# Substitutions in an antibody against a peptidylprolyl isomerase

The target was a peptidylprolyl isomerase from a candidate division KSB1 bacterium.

Target sequence: MKPEADHIEVQHILIGFYGSLPGQSLNRPQSEAEALAKQVFEQAQQGADFDALVRQYSNDAYPGRYKLANAGVATTEGEYDRRMMVTGFGDVAFQLEVGEIGMAAYDPEKSKYGWHIIKRLQ

Starting antibody Fv, numbered sequentially along each chain: VH: DVQLVESGGGLVQPGGSRKLSCAASGFTFSDSQMHWVRQAPEKGLEWVAYINADGSKKYYADTVKGRFTISRDNPKNTLFLQMTSLRSEDTAMYYCARSRSPSVGYSGFMDVWGAGTTVTVSS VL: DIQLTQSPASLAVSLGQRVTISCRASESVDFFGENYMQWYQQKPGQPPKLLIYAADYLESGVPARFSGSGSGTDFSLNIHPVEEDDIAMYFCQQNLEIPLTFGGGTKLEIK

Co-folded model of the target and the binder:
Amino acid sequence: MKPEADHIEVQHILIGFYGSLPGQSLNRPQSEAEALAKQVFEQAQQGADFDALVRQYSNDAYPGRYKLANAGVATTEGEYDRRMMVTGFGDVAFQLEVGEIGMAAYDPEKSKYGWHIIKRLQ
Amino acid sequence: DVQLVESGGGLVQPGGSRKLSCAASGFTFSDSQMHWVRQAPEKGLEWVAYINADGSKKYYADTVKGRFTISRDNPKNTLFLQMTSLRSEDTAMYYCARSRSPSVGYSGFMDVWGAGTTVTVSS
Amino acid sequence: DIQLTQSPASLAVSLGQRVTISCRASESVDFFGENYMQWYQQKPGQPPKLLIYAADYLESGVPARFSGSGSGTDFSLNIHPVEEDDIAMYFCQQNLEIPLTFGGGTKLEIK
Repeated sequence: MKPEADHIEVQHILIGFYGSLPGQSLNRPQSEAEALAKQVFEQAQQGADFDALVRQYSNDAYPGRYKLANAGVATTEGEYDRRMMVTGFGDVAFQLEVGEIGMAAYDPEKSKYGWHIIKRLQ
Repeated sequence: DVQLVESGGGLVQPGGSRKLSCAASGFTFSDSQMHWVRQAPEKGLEWVAYINADGSKKYYADTVKGRFTISRDNPKNTLFLQMTSLRSEDTAMYYCARSRSPSVGYSGFMDVWGAGTTVTVSS
Repeated sequence: DIQLTQSPASLAVSLGQRVTISCRASESVDFFGENYMQWYQQKPGQPPKLLIYAADYLESGVPARFSGSGSGTDFSLNIHPVEEDDIAMYFCQQNLEIPLTFGGGTKLEIK
């Protein structure tokens, strides 16, 4: 495990499932969301255009880009506290190197919206 | 610094049309979700319309659906509201607002507002 | 649609007192433990300004004498101690579902 930065910027793809997101009518069951997330993660790791994958697959609003301040670090303009994200998201995102892609798998407590495929931009 | 400046308001006859503009500066406009919100002189705030960063998703309040169109020109950092079939109840101060989405699953909340432009619909 | 009812419609208080403004939603704005409720301040002649998001998170640059609380259908904005700069309208707003909706507003005056 590497020391965590105080400030990062990430972009992500959310793969949700039936009932996992407020205000959305997703039809895919959880097992299909898992399979899709693994497929998209593999494409991202093989060098596919990440921004294009966000447009194509993400159930979050495009561009899905977030500036985050770590726990206990004061936020600046346009930043959010890490704690505003689901725990699984932050745990993956703050361990990424710049340019690295990781995945926060669905977990009913730690990543309740589904799968997050996360690229660290800065 | 972050700034939103509306223009295009004024007096218009019932049934008329008007196009509002909102010039954005100080942030990456093409990454931002945007809204129009209005406030009638004797009423509170009413959300009017939403557009996502690339313009692929748009939502409208029922009170304006079919009459108003939100759009954006990302190269020019400009948000628009095309209003048609205007009614007296559309008389209001119109604000553009940037929304910020703090996390997945949270719809944006409006963290930056312009000063507004007034549309008055009267005969 | 989720309607928001604020109370009181107006109030006047002395400097230094505590103010509590209530917002009741017609349907829960909770989704998996997150509350989709904001508070805005609108001073005379100015656009709204964000104070609180997600029920109880203070926006950067907002004085700590503002705080939010509540969950589900019942939410409160607290101001303590009230200062002269706090003369404004206050609005709650839900963002759980489209259409986004605002409360009717609460006018705060100083005696």

All structures and outcomes here were computed, and none was tested by experiment.

## Heavy-chain Ser103→Tyr / light-chain Phe31→Arg

Heavy-chain Ser103 grazed target Tyr66, Met84 and Met85, while light-chain Phe31 lay against target Ser20, Leu21, Pro22 and Tyr113. In a word, the prediction for replacing both was worse. No reliable pose emerged, but arginine may suit that largely nonpolar patch poorly. The starting antibody remained the working design.

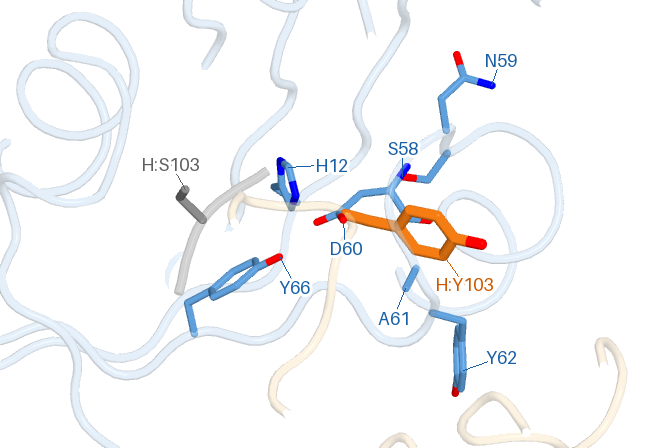
Heavy-chain Ser103→Tyr overlaid on the earlier pose, with the old side chain gray, the new orange, and target residues including Asp60 and Tyr66 blue. Each close-up shows one of several predicted models, with close polar atoms joined by dashes; the text follows the consensus of the predictions, so the two can differ.

## Heavy-chain Ser101→Tyr / light-chain Tyr36→Gln

Heavy-chain Ser101 made a backbone hydrogen bond to target Tyr80, and light-chain Tyr36 brushed target Pro22 and Tyr113. With both substitutions in place, predicted binding fell. The complex was too uncertain to explain why, and the pair was dropped.

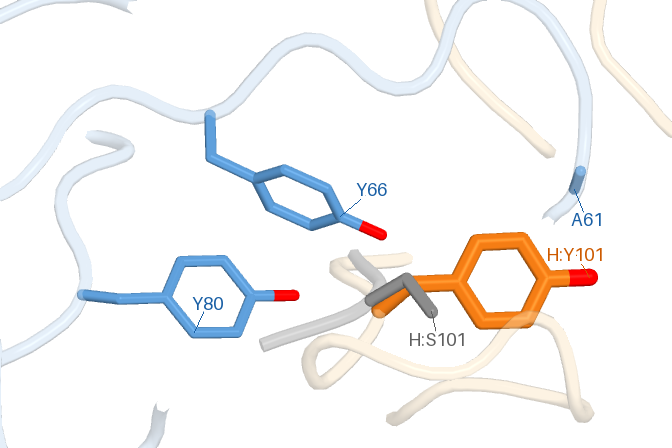
Heavy-chain Ser101→Tyr with target Ala61, Tyr66 and Tyr80.

## Heavy-chain Ser101→Asn / Tyr106→Ile

Unlike Ser101, heavy-chain Tyr106 had no stable target contact. For this variant, modelled binding strength grew, and it became the working design. Asn101 kept the backbone bond, Ile106 grazed target Ala61, and light-chain Tyr53 settled against target Tyr80. That indirect gain in packing may have helped.

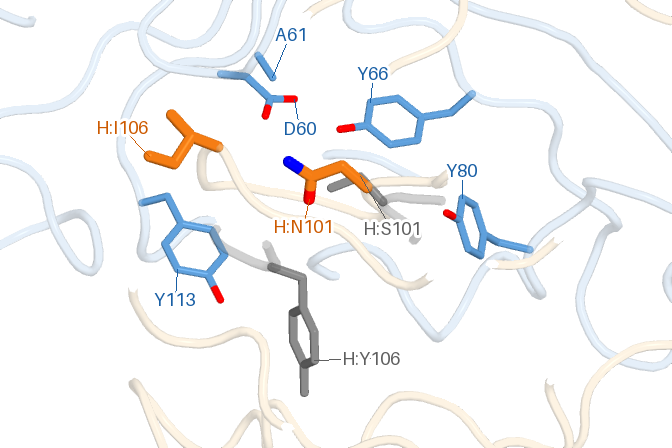
Heavy-chain Ser101→Asn / Tyr106→Ile with target Asp60, Ala61 and Tyr80.

## Heavy-chain Asp54→Glu / Arg100→Lys

Heavy-chain Asp54 touched target Tyr62 and formed a salt bridge with Arg55; heavy-chain Arg100 rested on target Gly78 and Tyr80. Next to the working design, this variant was predicted to bind worse and was discarded. The bridge and the Gly78 contact vanished, as did packing by heavy-chain Ala53 and Phe109. Both charges were preserved, so side-chain geometry probably mattered.

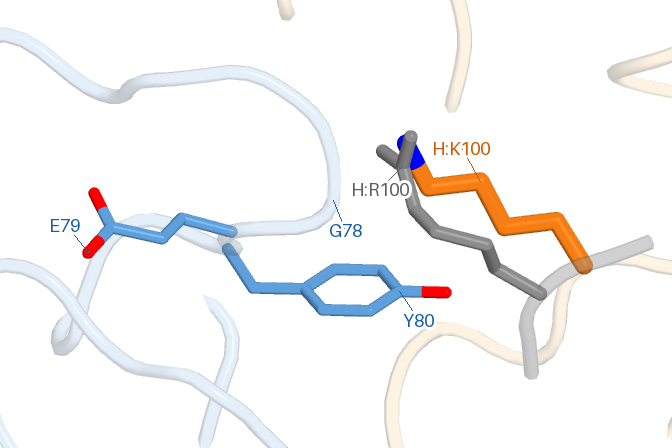
Heavy-chain Arg100→Lys with target Gly78, Glu79 and Tyr80.

## Heavy-chain Arg98→Ala / Asn101→His / Pro102→Asn

In the antibody's CDR-H3 loop, Arg98 paired with target Glu77, Asn101 hydrogen-bonded to target Tyr80, and Pro102 skimmed target Tyr66, Tyr80, Met84 and Met85. The computed verdict was far worse, and nothing was kept. No dependable pose resulted; losing a charge or proline's rigidity might have contributed.

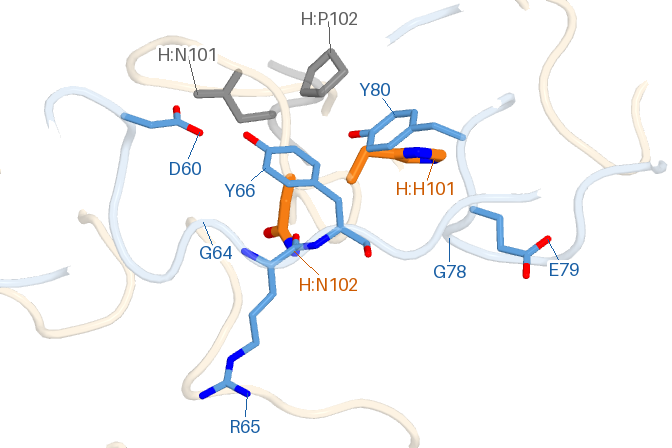
Heavy-chain Asn101→His / Pro102→Asn overlaid on the earlier pose, near target Tyr66 and Tyr80.

## Heavy-chain Pro102→Tyr / light-chain Tyr36→Leu

Both original residues touched the target only lightly. With these substitutions, predicted binding fell sharply, so the working design stood. The antibody could not be placed reliably. These positions may support loop shape despite their sparse contacts.

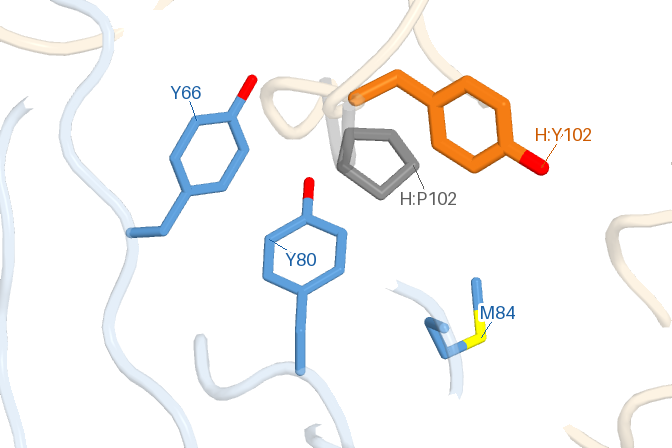
Heavy-chain Pro102→Tyr with target Tyr66, Tyr80 and Met84.

## Heavy-chain Ser103→Leu / light-chain Phe32→Lys

Heavy-chain Ser103 now made a backbone hydrogen bond to target Tyr66. Light-chain Phe32 met target Ser20, Lys112 and Tyr113, with a backbone bond to Lys112. Expected binding strength grew, and both substitutions were carried forward.

Heavy-chain Leu103 packed against target Met84, light-chain Lys32 preserved its predecessor's contacts, and light-chain Glu34 gained a salt bridge to target Lys112. Heavy-chain Arg98 lost its bridge and Asn101 its bond to target Tyr80, but heavy-chain Asp111 no longer sat near the like-charged target Glu77. Nonpolar packing and reduced repulsion plausibly outweighed the losses.

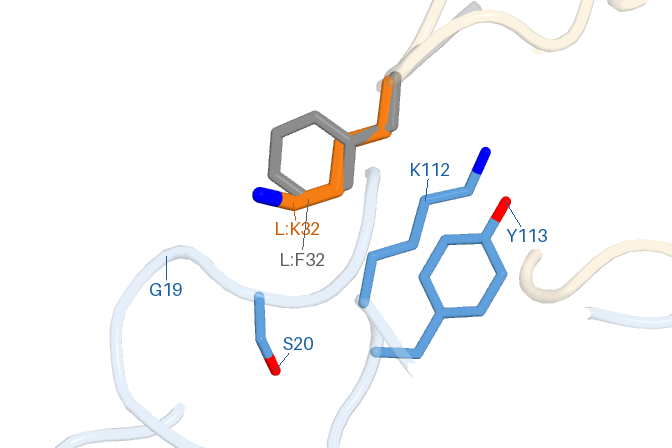
Light-chain Phe32→Lys with target Ser20, Lys112 and Tyr113.

## Heavy-chain Asn101→Pro / Pro102→Thr

Heavy-chain Asn101 now hydrogen-bonded to target Tyr66, and heavy-chain Pro102 rested on target Tyr80 and Met84. Next to the working design, this variant was predicted to bind about equally well and was not kept. Thr102 made only light contact, but Pro101 met target Tyr66 and Tyr80, and heavy-chain Arg98 regained its bridge. The relocated proline may have preserved loop stiffness.

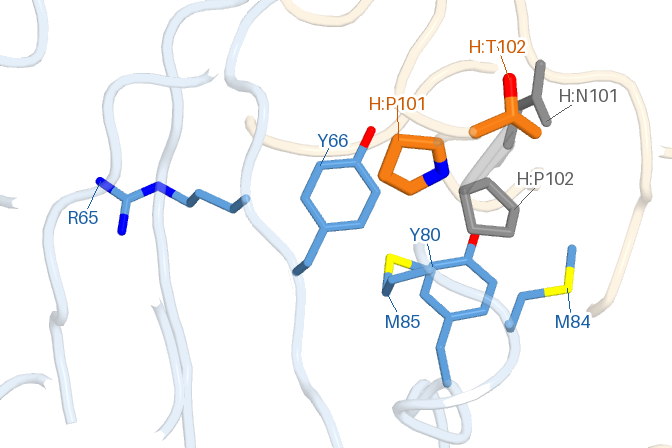
Heavy-chain Asn101→Pro / Pro102→Thr with target Tyr66, Tyr80 and Met84.

## Heavy-chain Val104→Leu / light-chain Phe31→Glu / light-chain Tyr53→Trp

Heavy-chain Val104 and light-chain Phe31 shared target Leu21, Pro22 and Tyr113, while light-chain Tyr53 covered target Tyr80 and Met84. In short, the prediction was far worse, and the set was dropped. No trustworthy pose emerged. Charge at position 31 was again a suspect, though either larger side chain could have caused crowding.

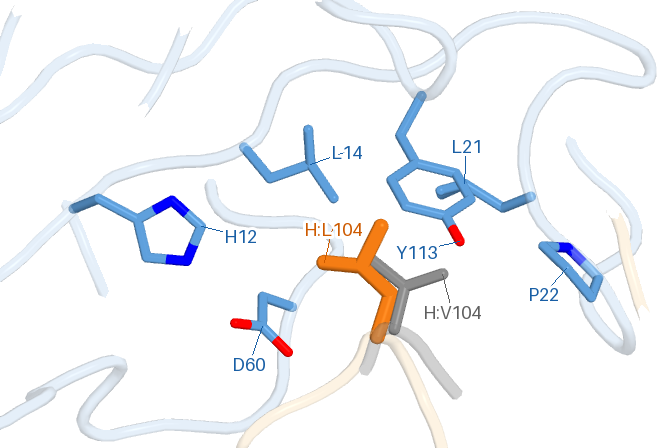
Heavy-chain Val104→Leu with target Leu14, Leu21, Pro22 and Tyr113.

## Heavy-chain Ala53→Tyr

Heavy-chain Ala53 scarcely reached target Tyr62. With tyrosine in place, predicted binding rose, and the substitution was kept. The new ring packed against Tyr62, apparently outweighing the loss of heavy-chain Asp54's salt bridge and Asn101's bond to target Tyr66.

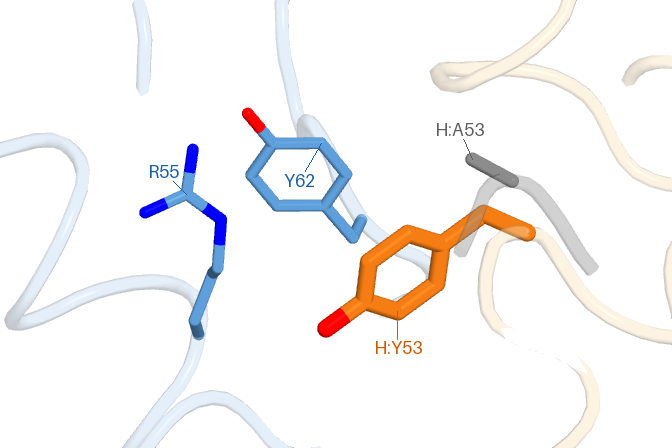
Heavy-chain Ala53→Tyr with target Arg55 and Tyr62.

## Heavy-chain Gly105→Asn / heavy-chain Ser107→Leu / light-chain Tyr57→Trp

Heavy-chain Gly105 grazed target Pro22, heavy-chain Ser107 had no lasting contact, and light-chain Tyr57 lay on target Met84. Modelled binding strength grew, and all three substitutions joined the working design.

Trp57 spanned target Asp81, Arg83 and Met84. In the heavy chain, Asn105 brushed target Asp60 and Ala61, while Leu107 found no steady partner. Heavy-chain residues 101 and 103 gained contacts as 100 and 102 lost some. Either the broader ring or a shifted loop could explain the gain.

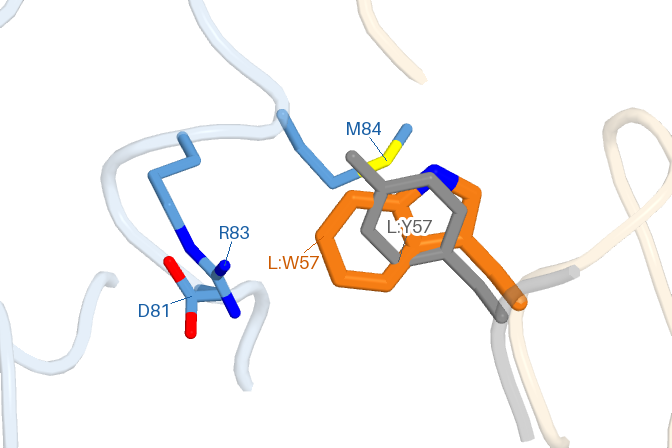
Light-chain Tyr57→Trp with target Asp81, Arg83 and Met84.

## Light-chain Ser60→Gly

Light-chain Ser60 just reached target Glu77. Compared with the working design, the glycine variant was predicted to bind about as well and was set aside. The contact disappeared, suggesting it had contributed little.

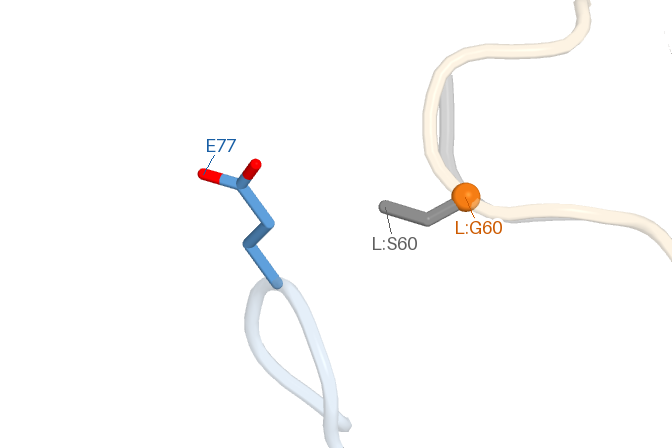
Light-chain Ser60→Gly with target Glu77.

## Heavy-chain Gln33→Tyr / light-chain Trp57→Val

Heavy-chain Gln33 hydrogen-bonded to target Tyr62's backbone; light-chain Trp57 covered target Asp81, Arg83 and Met84. In a word, the prediction was neutral, and neither substitution was kept. Tyr33 retained the bond and added packing against target Ala61 and Tyr62, while Val57 held only target Met84. Gain and loss may have cancelled.

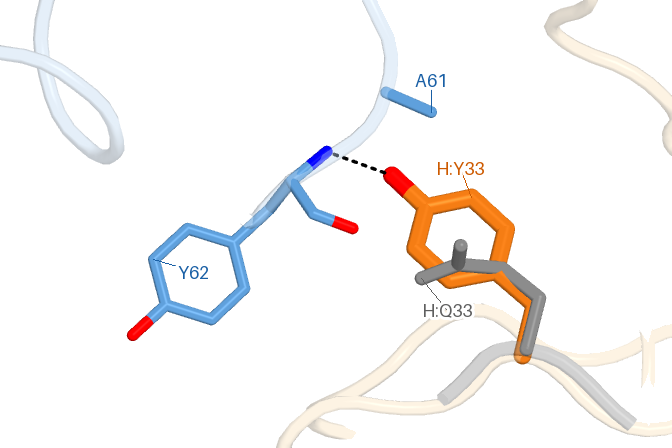
Heavy-chain Gln33→Tyr with target Ala61 and Tyr62.

## Light-chain Glu34→Lys / Ser60→Tyr / Leu96→Ile

In the light chain, Glu34 bridged to target Lys112, Ser60 grazed target Glu77, and Leu96 grazed target Pro22. With all three replaced, predicted binding stayed about level, leaving the working design unchanged. The bridge vanished and Ile96 behaved like leucine. Tyr60 packed against target Thr76 and Glu77, perhaps compensating.

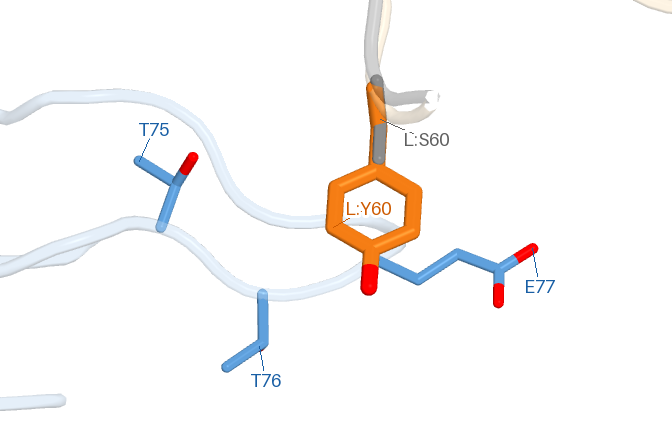
Light-chain Ser60→Tyr with target Thr75, Thr76 and Glu77.

## Heavy-chain Asp31→Glu

Heavy-chain Asp31 touched target Tyr62 and Pro63 and formed a salt bridge with Arg65. For the glutamate variant, computed binding strength persisted, and aspartate was retained. The same contacts formed, suggesting that either acid fits.

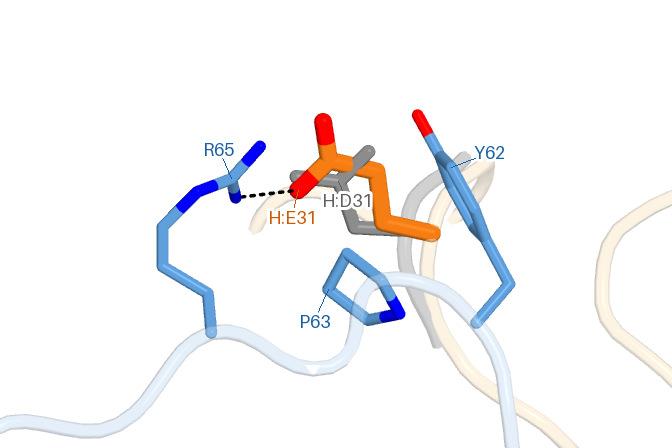
Heavy-chain Asp31→Glu with target Tyr62, Pro63 and Arg65.

## The final design

The best design combined heavy-chain Ala53→Tyr / Ser101→Asn / Ser103→Leu / Gly105→Asn / Tyr106→Ile / Ser107→Leu with light-chain Phe32→Lys / Tyr57→Trp. It was predicted to bind far better than the start, through a confidently modelled interface.

Final sequence: VH: DVQLVESGGGLVQPGGSRKLSCAASGFTFSDSQMHWVRQAPEKGLEWVAYINYDGSKKYYADTVKGRFTISRDNPKNTLFLQMTSLRSEDTAMYYCARSRNPLVNILGFMDVWGAGTTVTVSS VL: DIQLTQSPASLAVSLGQRVTISCRASESVDFKGENYMQWYQQKPGQPPKLLIYAADWLESGVPARFSGSGSGTDFSLNIHPVEEDDIAMYFCQQNLEIPLTFGGGTKLEIK

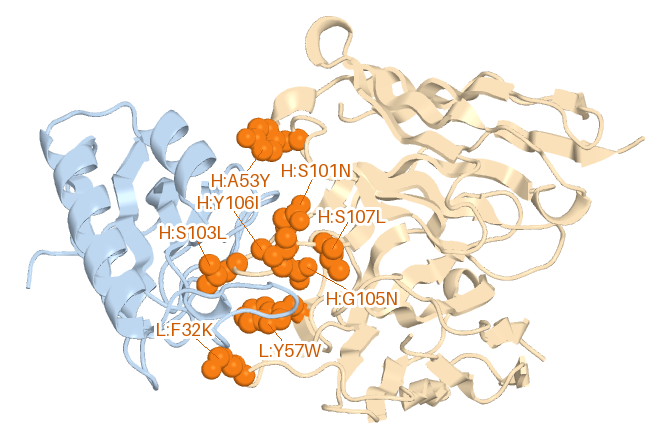
The final complex, with the target pale blue, the antibody pale orange and substituted side chains as orange spheres.

## What this target wants

The predictions favored aliphatic side chains in CDR-H3: heavy-chain Leu103 against target Met85, Tyr113 and His116, and heavy-chain Val104 against target Leu21, Pro22 and Tyr113. Backbone hydrogen bonds tied this loop to target Tyr66 and Asp60.

Around it, they favored aromatic rings: heavy-chain Tyr53 on target Tyr62, the only gain traced to a single substitution; light-chain Phe31 on target Leu21 and Pro22; and light-chain Tyr53 and Trp57 around target Met84. Either acid at heavy-chain 31 paired with target Arg65, and light-chain 32 held its backbone bond with phenylalanine or lysine.

The predictions disfavored charge at light-chain 31, replacing light-chain Tyr36, aromatic residues at heavy-chain 101 or 103, and leaving heavy-chain 101–102 without a proline. Each warning came from combined substitutions, so individual blame remains uncertain.